The target is bacterial ribosome-binding factor A.

Target sequence: MKTYKRANRVKHLLQQEISRILQMDIKDPRVNLVTVTGIKLTDDLREAKVFVSSLDATVERQNLLTALKRATGYIRGELGRQLTLKHIPTIDFVLDDTYDQQERLLHLIDQLHSEESIDEA

Starting binder sequence: MSELERLKLRAIELNALNNFMNMREELEPMSKAEIRKELRRRMRNTFRGKDSPEQEKAIENLIKAFVIEV

All structures here are models of the two proteins together, and all binding outcomes are predictions drawn from them, not measurements.

The first variant makes the binder substitution N19→S, and computed binding goes up. In helix 1, the asparagine rests against target Q15 and Q16. Serine keeps the Q15 contact and forms a hydrogen bond with Q16, which suggests that its shorter reach suits this polar patch. Nearby, binder N15 gains a hydrogen bond to the target's own S19. The substitution is carried forward.

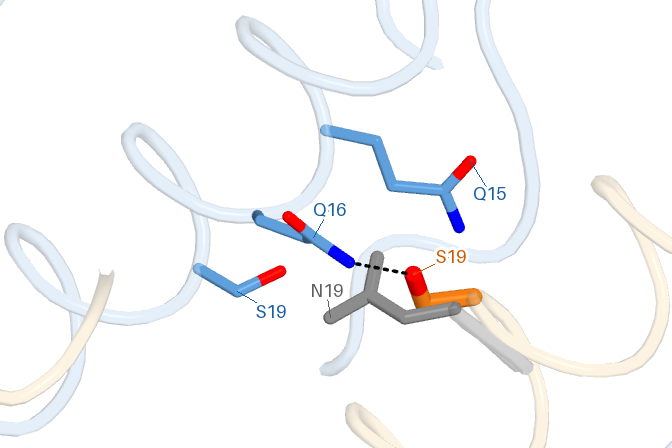
Binder N19→S, with the old side chain in gray, the new one in orange, and target Q15, Q16 and S19 in blue. Dashes in these pictures mark polar contacts in a single prediction; the text follows the consensus of the predictions, so the two can differ.

N61→W, in helix 3, is expected to hurt binding badly relative to the best design so far. Asparagine touches target L112 and hydrogen-bonds to E116, whereas tryptophan lies against I109 and L112 without that bond. Binder S19, M43 and F47 also lose contacts, so the rigid, bulky ring may shift how the binder sits. N61 stays.

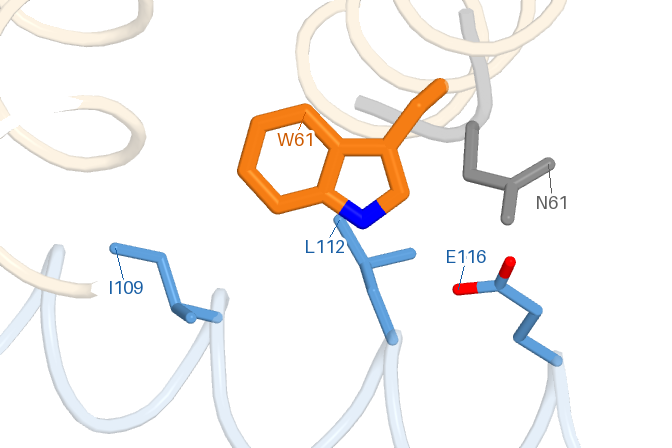
N61→W beside target I109, L112 and E116.

With N18→L in helix 1, the binder is predicted to bind much more weakly. Leucine preserves the contact with target T37 and adds Q101 and L105, but gives up asparagine's hydrogen bond to Q102. The site appears to tolerate a larger, wholly nonpolar side chain poorly, and the variant is set aside.

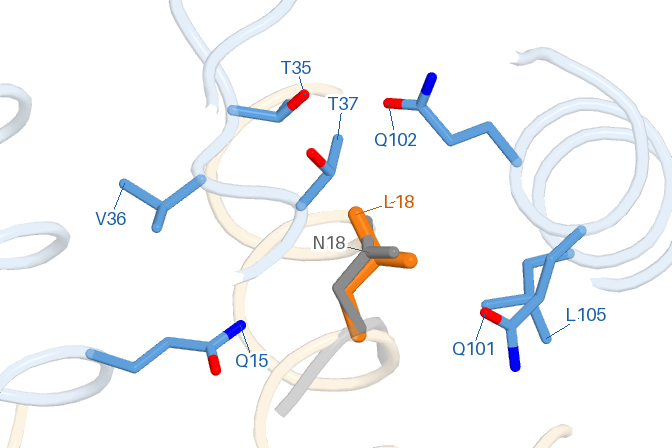
N18→L among target residues including T37, Q101, Q102 and L105.

Computed binding goes down with M23→Q, further along helix 1. Both side chains touch target H12, though methionine may make the better nonpolar partner for the histidine ring. Contacts also rearrange around binder R10, and binder L14 and L17 lose target L106 and I109, respectively. Methionine is retained.

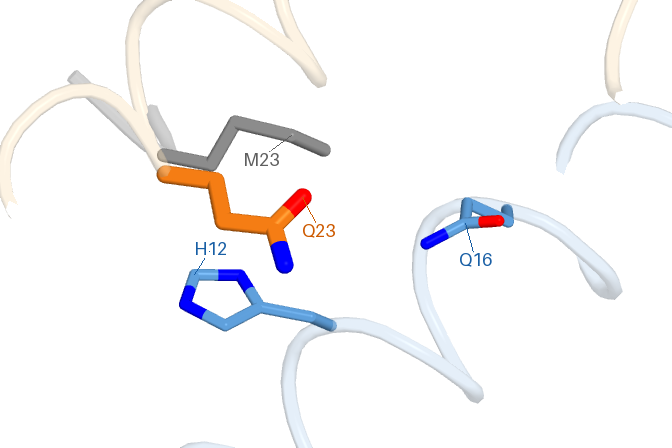
Binder M23→Q next to target H12 and Q16.

E69→S, near the end of helix 3, is expected to help. Glutamate only grazes target L108, and serine has no lasting contact with the target, so direct contacts do not explain the gain. Removing a negative charge near the target's acidic C-terminal region is one possible reason. S69 joins S19 in the best design so far.

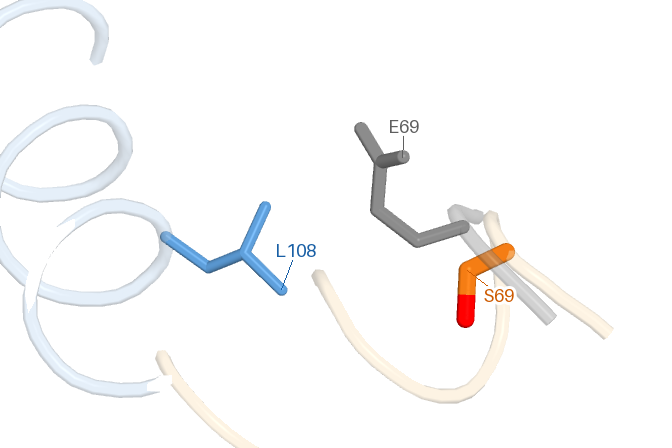
E69→S shown with target L108.

In helix 2, T46→A sends computed binding sharply down. Threonine fits against target Q16 and R20, while alanine keeps only the backbone hydrogen bond to R20. Binder S19, M43 and F47 lose contacts with the same two residues, suggesting that threonine supports a whole cluster of interactions. T46 remains.

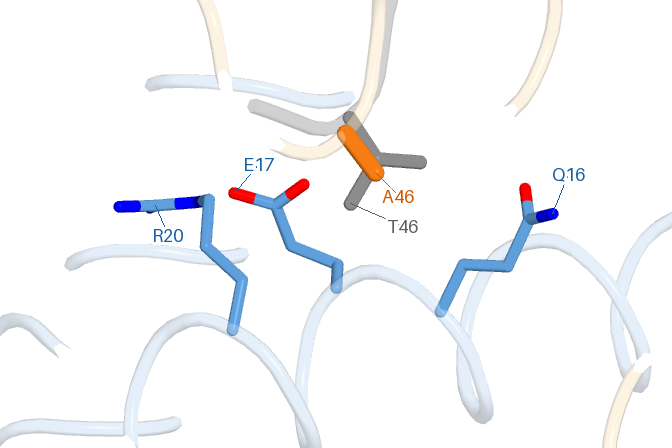
T46→A facing target Q16, E17 and R20.

The helix 1 variant L7→N is predicted to bind more weakly and is not kept. Either residue contacts target L33. The likely difference is chemical: two leucines can shield each other from water, whereas an amide finds no hydrogen-bond partner on a leucine side chain.

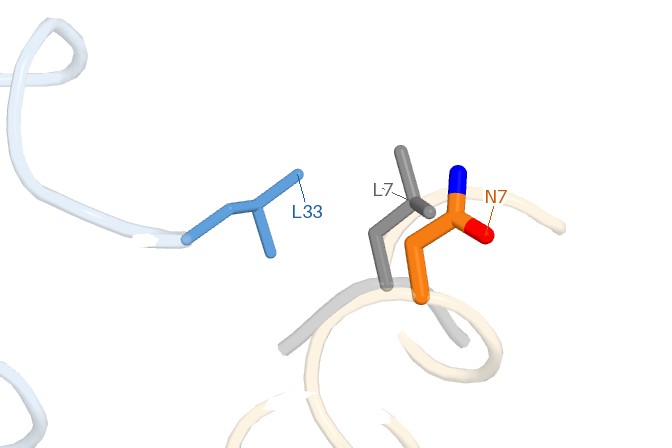
L7→N alongside target L33.

A large drop in computed binding follows N15→M, in the middle of helix 1. Asparagine sits against target T35 and hydrogen-bonds to target S19 and the backbone of V34 and V36. Methionine merely touches target S19, and binder N18 and N22 each lose an interaction with target T37. An amide can both donate and accept hydrogen bonds, which probably lets N15 anchor the helix along the edge of this strand. It stays in place.

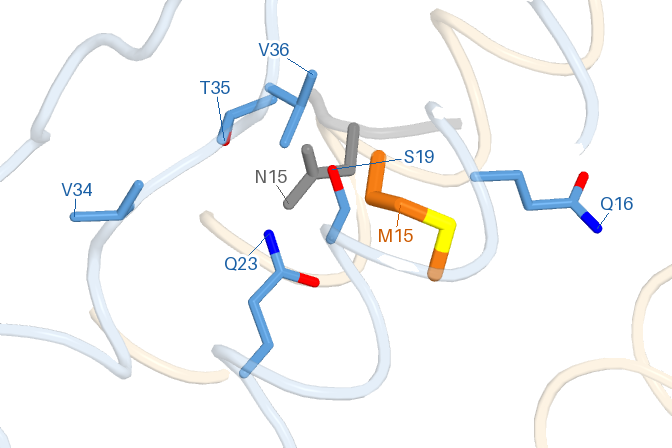
Binder N15→M with target residues including S19, V34, T35 and V36.

E13→S, also in helix 1, is expected to hurt considerably. Glutamate lies along target I109 and H113 and hydrogen-bonds to the histidine. Serine makes no stable contact, apparently being too short to reach this target helix, so the design keeps E13.

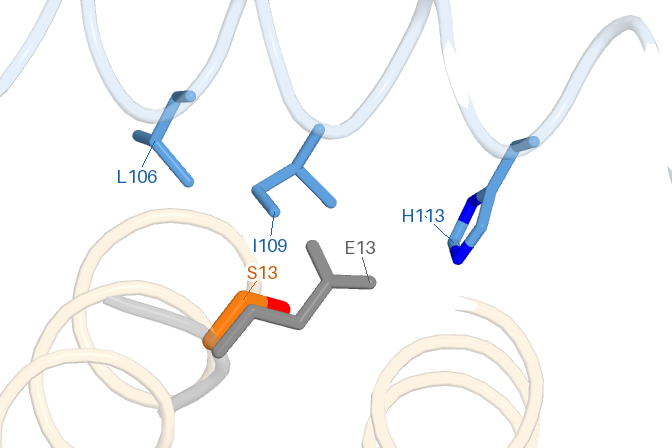
E13→S opposite target L106, I109 and H113.

Computed binding falls steeply with F47→L in helix 2. Phenylalanine spans target R20 and M24, but leucine reaches only M24. A broad aromatic ring can lie against both arginine and methionine, so shape seems to matter here as well as hydrophobicity. F47 is retained.

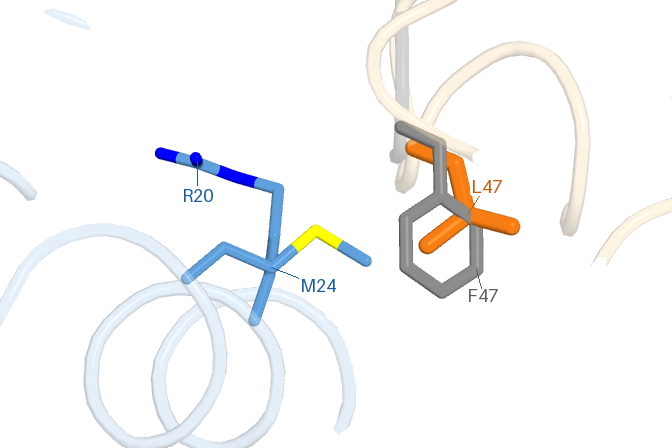
F47→L near target R20 and M24.

The binder substitution S19→T gives a variant predicted to bind far more weakly. Threonine touches target Q16 but loses serine's hydrogen bond to it, along with the Q15 contact. Binder E26 also loses its hydrogen bonds to target N8 and H12. Since asparagine and threonine both trail serine, this helix 1 position may have room for only a very small polar group. Serine stays.

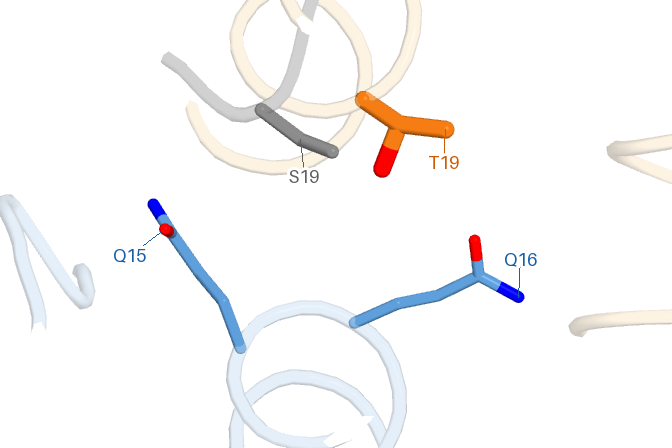
Binder S19→T beside target Q15 and Q16.

N18→M lowers computed binding greatly and is discarded. Like leucine at this position, methionine contacts target T37 and L105 and lacks the hydrogen bond to Q102. One turn along helix 1, binder N22 loses its hydrogen bonds to target Q15 and the T37 backbone. Together, the two variants suggest that hydrophobic bulk here disturbs the surrounding polar contacts.

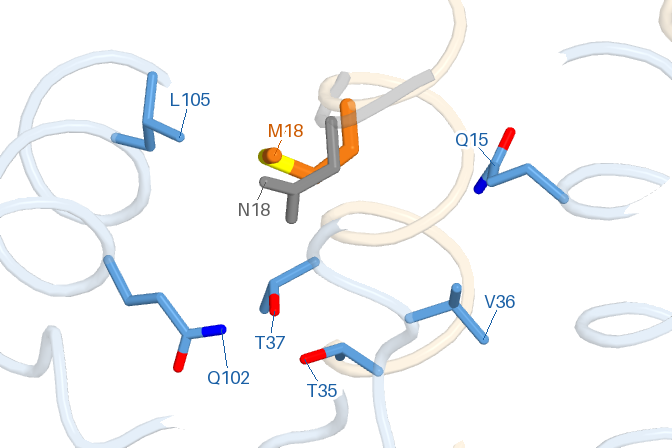
N18→M among target residues including Q15, T37, Q102 and L105.

K50→E, in the loop after helix 2, is expected to hurt binding. Lysine only brushes target M24. Glutamate forms a salt bridge with target R20 but also comes close to the negatively charged D25, and that repulsion may outweigh the attraction. A new charge has to be judged against all its neighbors. K50 is kept.

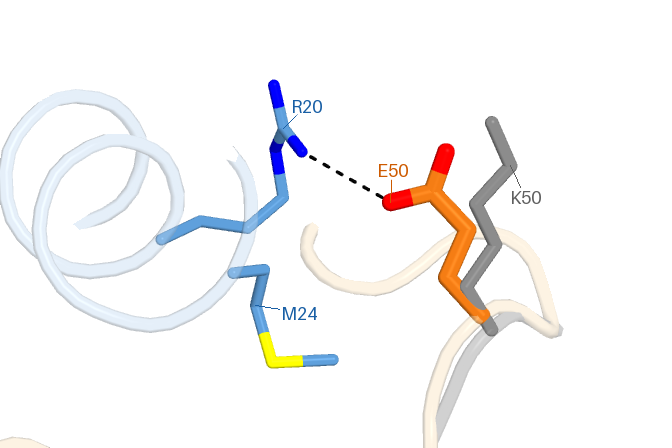
K50→E shown with target R20 and M24.

Computed binding is essentially unchanged by N61→R, so the best design so far keeps asparagine. Arginine rests against target E116 in place of the hydrogen bond. That bond therefore seems dispensable, and tryptophan's earlier penalty more plausibly comes from its rigid ring, since a long but flexible side chain is tolerated.

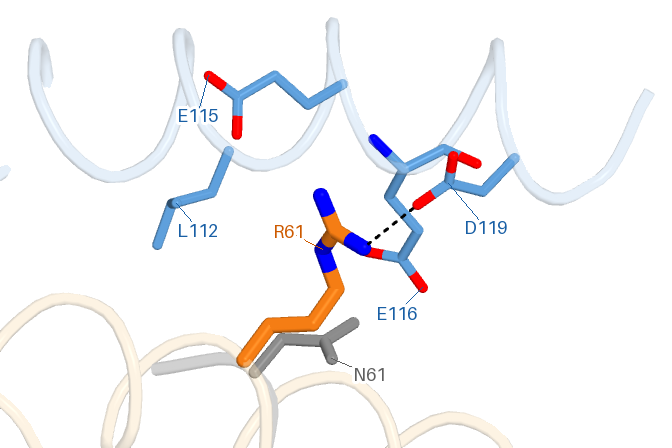
N61→R with target L112, E115, E116 and D119.

With L62→A in helix 3, the design is predicted to bind more tightly. Leucine contacts target L112, while alanine has no persistent target partner. Elsewhere, binder A65 now meets target L108 and binder L4 meets target P29, although some contacts disappear, including the bond from binder N61 to target E116. The smaller residue may let the helices settle more favorably against the target. A62 is carried forward.

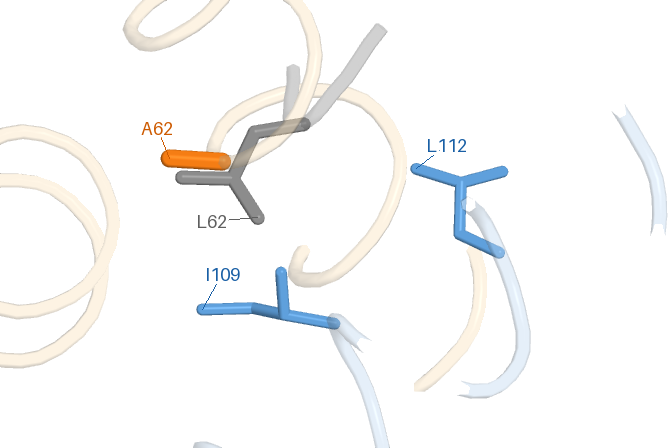
L62→A near target I109 and L112.

N18→T leaves computed binding about level and is not adopted. Threonine maintains the contact with target T37 without asparagine's hydrogen bond to Q102. Losing that bond is thus unlikely to explain the leucine and methionine results by itself. A compact, polar side chain appears to be what this helix 1 site prefers.

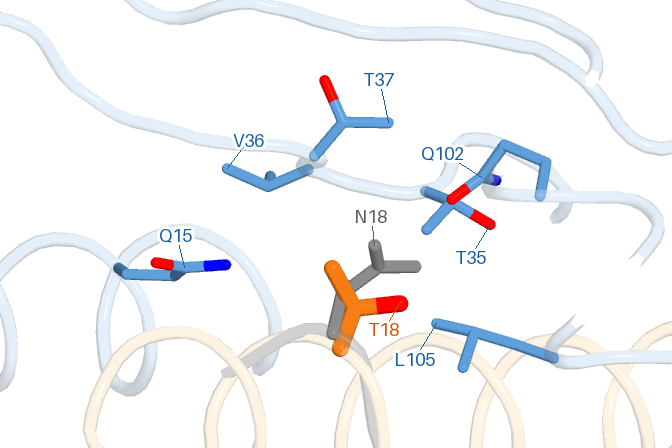
N18→T among target residues including T37, Q102 and L105.

The best design overall carries N19→S/L62→A/E69→S. It is predicted to bind much more tightly than the starting binder, and its interface is modeled with confidence.

Final binder sequence: MSELERLKLRAIELNALNSFMNMREELEPMSKAEIRKELRRRMRNTFRGKDSPEQEKAIENAIKAFVISV

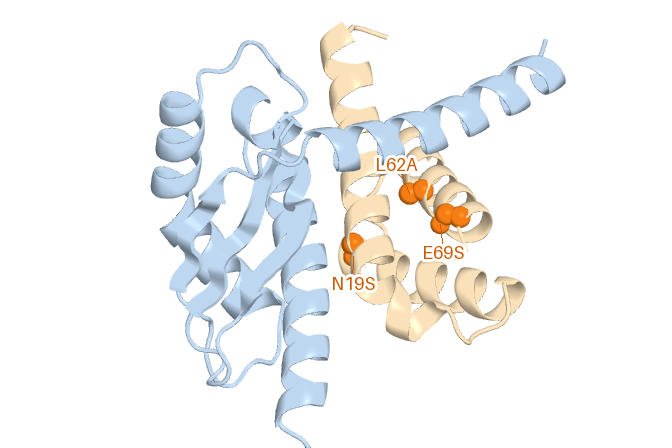
The whole final complex, with the target in pale blue, the binder in pale orange and the side chains of N19→S/L62→A/E69→S as orange spheres.

For this target, the predictions favor a binder whose first helix presents a closely fitted polar center. That means asparagine at 15 to bond with the backbone of target V34 and V36, a compact asparagine or threonine at 18 against target T37, and serine at 19 beside target Q15 and Q16. Around this center, they favor leucine at 7 against target L33, a glutamate at 13 that reaches target H113, and methionine at 23 on target H12. In helix 2, threonine at 46 and an aromatic ring at 47 cover target Q16, R20 and M24, while helix 3 fares better with small, uncharged residues at 62 and 69.

The models argue against bulky hydrophobic side chains at binder positions 15, 18 and 61, against enlarging serine 19, and against trimming 13, 46 or 47. They also disfavor polar amides at 7 and 23, and a negative charge at 50, close to target D25.